The target was the PTS IIA-like nitrogen-regulatory protein PtsN.

Target sequence: MNVPGGSKKRALEKVATVIADQVPELEMQDVFEKLVAREKLGSTGFGNGIAIPHCRLEGCSAPVSALLHLEAPIDYDAIDGAPVDLLFVLLVPEAATDAHLELLRQIASMLDRKEVRDRLRAATSNEALFQVVLDVQNEH

Starting minibinder sequence: PAFVPFAVRDGDANIVIGIPLEEFDEYLRARLRRRGEPDDPAAVERELRRMARRNGPAFAEHLERLR

Every structure and binding change described here was predicted by computation, not measured.

## Variant 1: F3L/A30Y

As a result of F3L/A30Y, much of the starting design's predicted affinity was lost. Binder Phe3 had rested against target Pro63 and Leu103, and binder Ala30 against target Pro24. The variant could not be placed reliably, so either the smaller leucine or the bulkier tyrosine may have been responsible. The starting design remained the template, the best design so far.

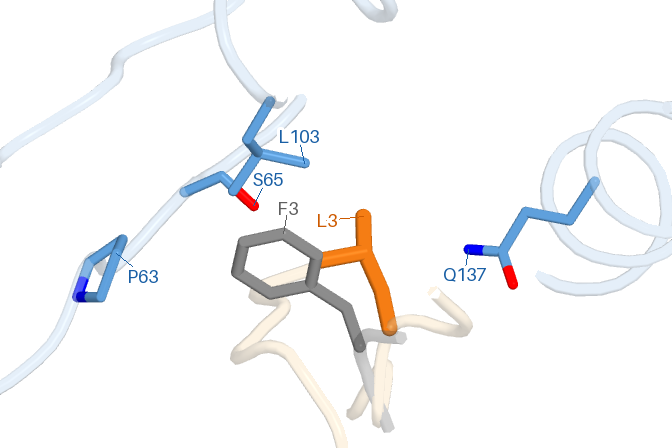
F3L beside target Pro63, Ser65, Leu103 and Gln137, with the old side chain gray, the new one orange and target residues blue. Only one of the repeated predictions is pictured each time, with dashes for its possible hydrogen bonds; the description keeps to bonds found in a majority of the models.

## Variant 2: R31P

Applied to the template, R31P strongly disfavored predicted binding. Arg31, in the binder's first helix, had hydrogen-bonded to target Gln22 and leaned on target Pro24. No dependable complex emerged, plausibly because proline, which lacks a backbone amide hydrogen, disrupted that helix.

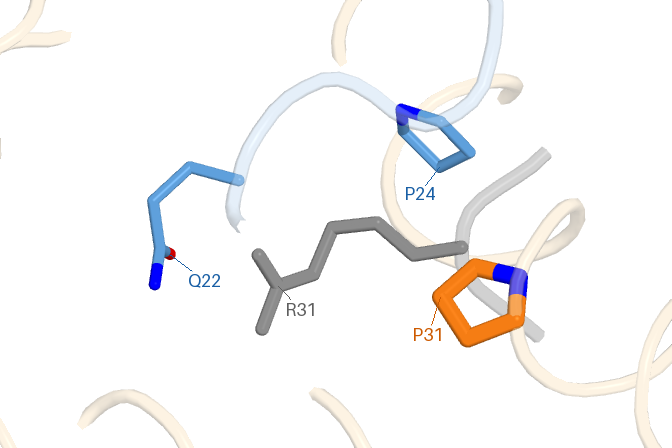
R31P with target Gln22 and Pro24.

## Variant 3: F6Y/N55F

Judged against the template, F6Y/N55F conferred diminished binding in the prediction. Phe6, on the binder's first strand, had touched target Gln22, while Asn55, in its second helix, only grazed target Phe130. Both swaps added bulk, but the binding mode became uncertain and neither could be singled out.

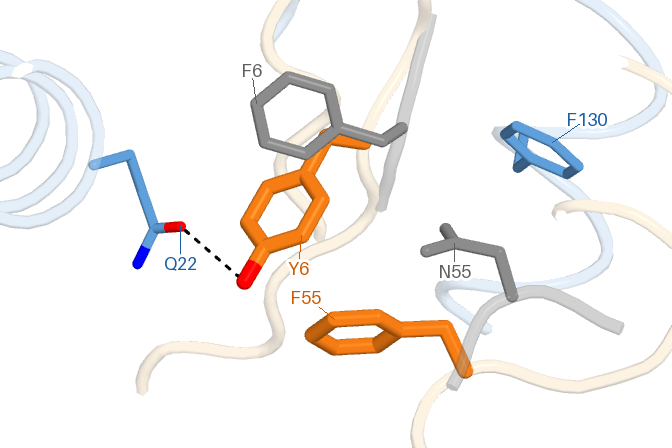
F6Y/N55F with target Gln22 and Phe130.

## Variant 4: P5I/N14L

With P5I/N14L, predicted affinity was lost to a moderate degree. Binder Pro5 had fitted against target Phe130, Val133 and Leu134. Binder Asn14 had paired its backbone with target His69 and hydrogen-bonded to the backbone of target Asn126. Leucine's side chain cannot make that second bond, a possible cost, though the paired swaps and an unreliable structure left the cause open.

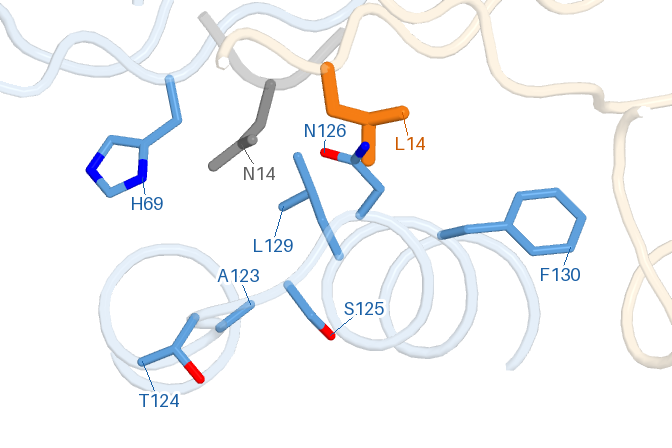
N14L among target His69, Ser125, Asn126 and Leu129.

## Variant 5: V8L/A13S

On the template, V8L/A13S heavily disfavored modelled binding. Val8, in a binder loop, had contacted target Val18 and Gln22, while binder Ala13 lay at the edge of target Lys14, His69, Leu70 and Asn126. No trustworthy arrangement resulted. Leucine may have crowded the site, or serine may have suited the second strand poorly.

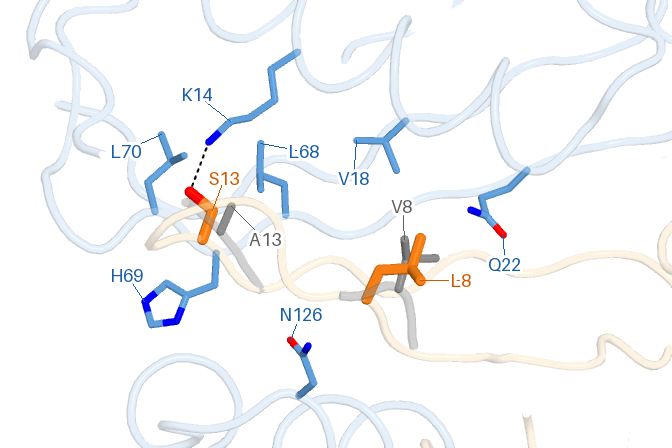
V8L/A13S near target Lys14, Val18, Gln22, His69, Leu70 and Asn126.

## Variant 6: A13Y

Compared with the template, A13Y conferred weaker predicted binding. Binder Ala13 had made only glancing contacts, and the tyrosine variant had no well-defined placement. A large ring probably fitted badly so close to the backbone pairing between binder Asn14 and target His69.

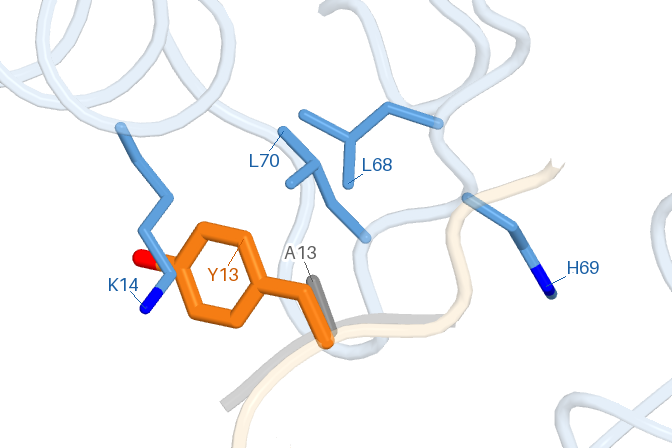
A13Y near target Lys14, Leu68, His69 and Leu70.

## Variant 7: V16W/Y27T

As a result of V16W/Y27T, computed affinity fell steeply. Binder Val16 had paired its backbone with target Leu67 and nestled against target Leu129, Phe130 and Val133. Binder Tyr27 had covered target Gln22, Val23 and Pro24. Tryptophan may have overfilled one site or threonine underfilled the other, but no credible complex was available to distinguish them.

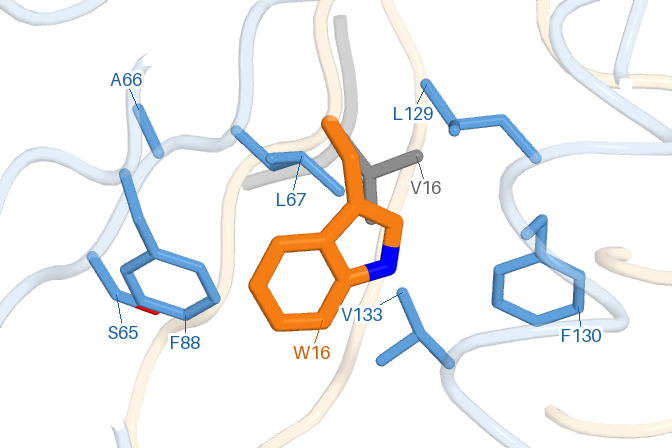
V16W among target Leu67, Leu129, Phe130 and Val133.

## Variant 8: R31K

Applied to the template, R31K was predicted to be about binding-neutral and was not kept. Lysine still touched target Pro24 but lost arginine's hydrogen bonds to target Gln22, while binder Arg34 gained one to the target Pro24 backbone. The lost bonds therefore seemed replaceable, pointing to helix damage as the likelier problem with proline.

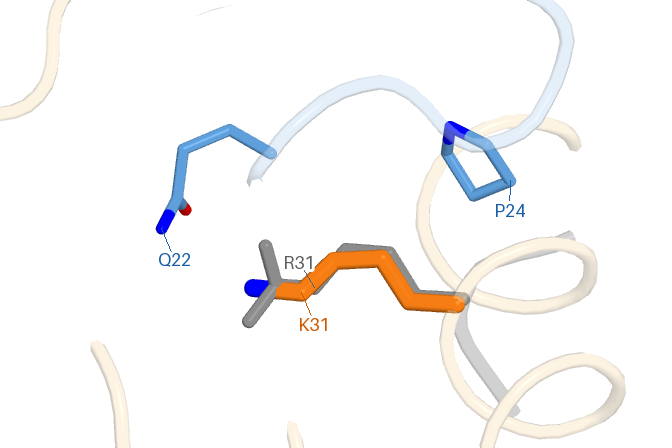
R31K with target Gln22 and Pro24.

## Variant 9: I17V/F59V

Judged against the template, I17V/F59V conferred greatly diminished predicted binding. Ile17, on the binder's second strand, had met target Gln22, and Phe59, in its third helix, had met target Phe130. Both swaps removed nonpolar surface, which may have loosened the interface or the binder's core. The resulting geometry was too uncertain to tell.

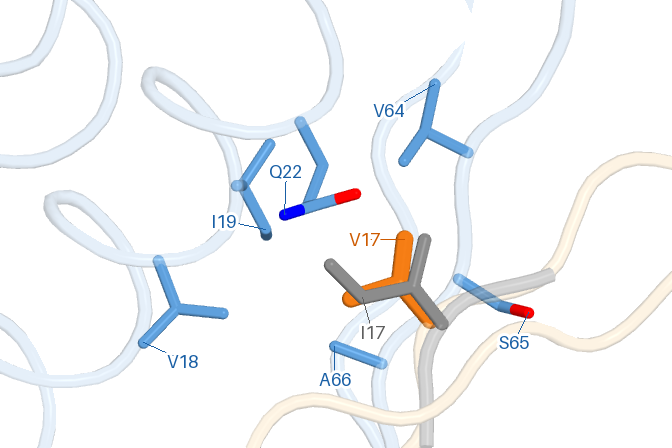
I17V near target Val18, Ile19, Gln22 and Val64.

## Variant 10: R9A/E23D

With R9A/E23D, predicted affinity was gained, and this variant became the template. Binder Arg9 gave up a salt bridge to target Glu127, leaving an alanine that just brushed target Asn126. Binder Asp23 kept glutamate's contact with target Ala62. Elsewhere, binder Asp12 gained a backbone hydrogen bond with target Glu71, and binder Ala13 settled onto target Leu70. Better seating of the loop may have outweighed the lost bridge, although neither swap was tested alone.

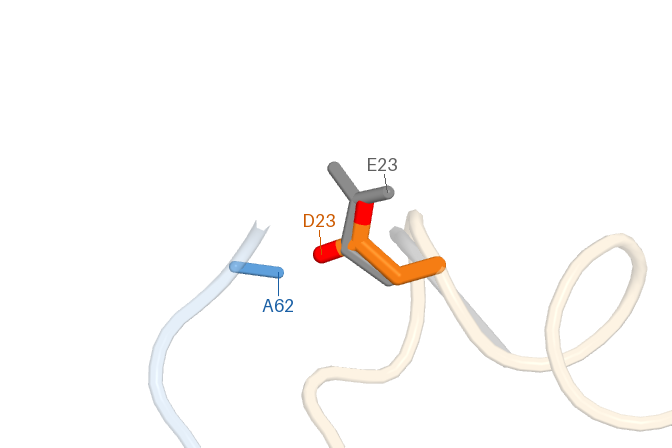
E23D beside target Ala62.

## Variant 11: I17N

On the new template, I17N strongly disfavored computed binding. Binder Ile17 had lain against target Gln22, between two binder residues that paired with the target's strand. The variant could not be positioned with confidence. Asparagine is polar and a poor strand former, so it probably undermined both packing and pairing.

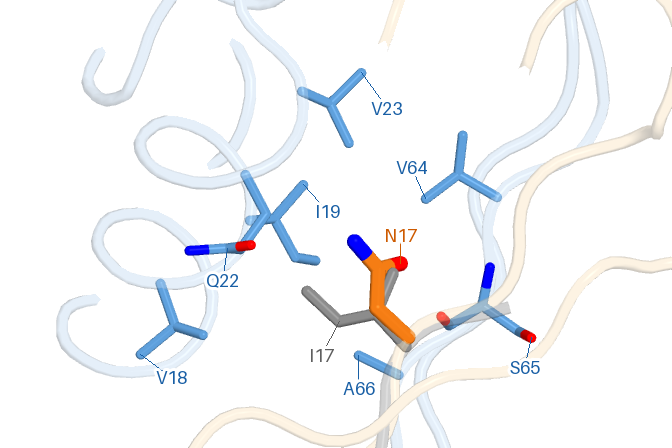
I17N near target Val18, Ile19, Gln22, Val23 and Val64.

## Variant 12: A2R

Relative to the template, A2R conferred improved predicted binding and was carried forward. Ala2, near the binder's amino terminus, had made no consistent target contact, and arginine only skimmed target Gln137. The contacts did not explain the gain.

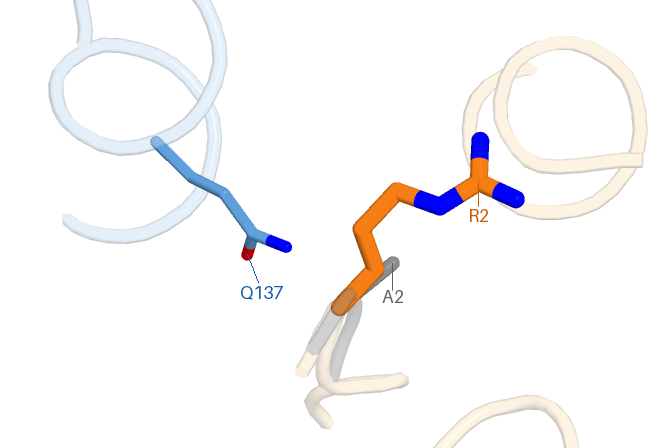
A2R beside target Gln137.

## Variant 13: F3D

As a result of F3D, a large share of modelled affinity was lost. Binder Phe3 had packed against target Pro63, Ser65 and Leu103, with a backbone hydrogen bond to target Gln137. Aspartate scarcely reached Ser65 and Gln137, and binder His62 also lost its packing against Gln137. New contacts from binder Phe6 and Ala7 did not compensate, suggesting that this largely nonpolar patch needed more than a short, charged side chain.

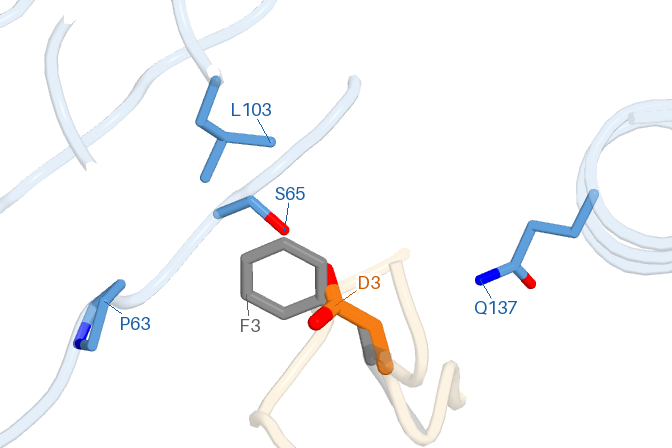
F3D among target Pro63, Ser65, Leu103 and Gln137.

## Variant 14: A7M

Applied to the template, A7M strongly favored predicted binding and was kept. Ala7, on the binder's first strand, had hardly reached target Asn126 and Phe130, whereas methionine packed against both and against target Glu127. Its long, flexible side chain apparently filled unused space along the target helix, where sulfur and an aromatic ring could make favorable partners.

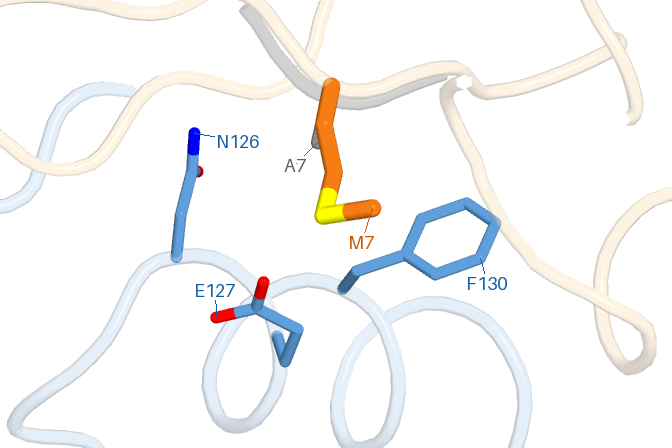
A7M with target Asn126, Glu127 and Phe130.

## Variant 15: M7I

Judged against the updated template, M7I conferred far weaker predicted binding, so methionine stayed. Isoleucine touched the same three target residues, but the backbone hydrogen bond from binder Val8 to target Asn126 disappeared. Branching close to the backbone may have displaced the strand, implying that shape mattered as well as hydrophobicity.

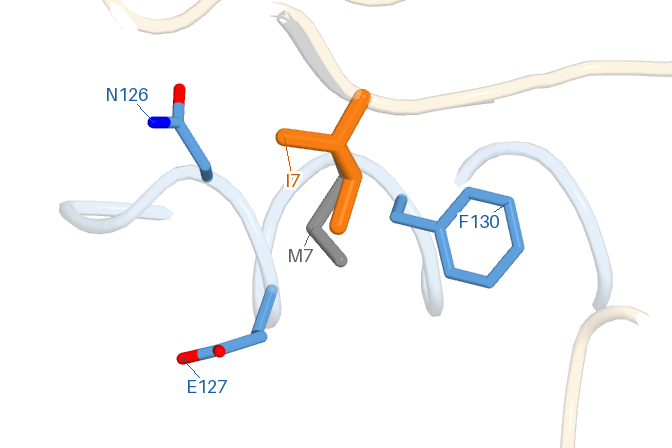
M7I with target Asn126, Glu127 and Phe130.

## Variant 16: D12L/R34A

With D12L/R34A, predicted affinity declined, and the template stood. Binder Leu12 kept the backbone bond to target Glu71 but lost aspartate's salt bridge to target Lys14. Binder Ala34 still touched target Pro24 but lacked arginine's bonds to the backbone of target Ala20 and Asp21. Binder Tyr27 and Ala30 also came off Pro24, and binder Arg31 lost its bond to target Gln22. Losing either polar anchor could have caused the decline.

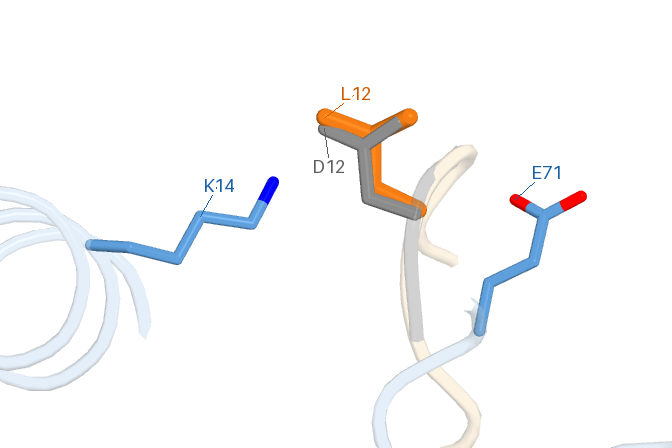
D12L with target Lys14 and Glu71.

## The final design

The best design overall was variant 14, which carried A2R/A7M/R9A/E23D and was predicted to bind far better than the start.

Final sequence: PRFVPFMVADGDANIVIGIPLEDFDEYLRARLRRRGEPDDPAAVERELRRMARRNGPAFAEHLERLR

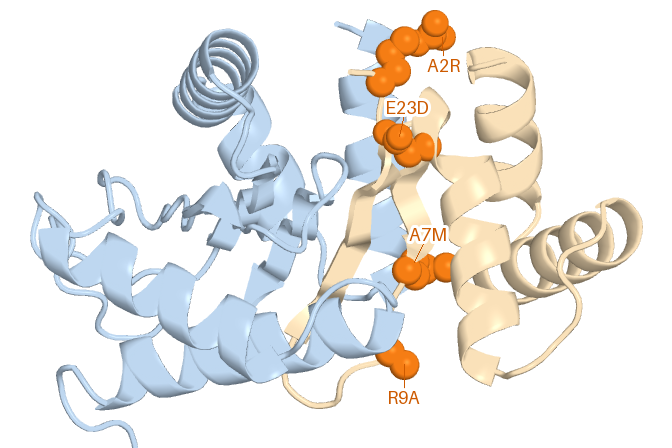
The whole final complex, with the target pale blue, the binder pale orange and side chains that differ from the start as orange spheres.

## What the predictions favored

The confidently modelled final interface centered on strand pairing, with binder Asn14, Val16 and Gly18 bonded backbone to backbone with target His69, Leu67 and Ser65. Around it, the predictions favored a large nonpolar side chain at binder position 3, phenylalanine against target Pro63 and Leu103, and a nonpolar strand former, isoleucine, at position 17. At position 7 they favored long, unbranched methionine, which joined binder Pro5, Val16 and Phe59 around target Phe130.

The binder's first helix covered target Gln22 and Pro24, and accepted either arginine or lysine at position 31. Binder Tyr27 and Arg34 in that helix, and Asp12 opposite target Lys14, appeared worth retaining, although they, like Pro5, Asn14, Val16 and Phe59, were changed only in paired swaps. The salt bridge to target Glu127 was dispensable.

The predictions argued against aspartate at binder position 3, isoleucine at 7, a bulky ring at 13, asparagine at 17 and proline at 31.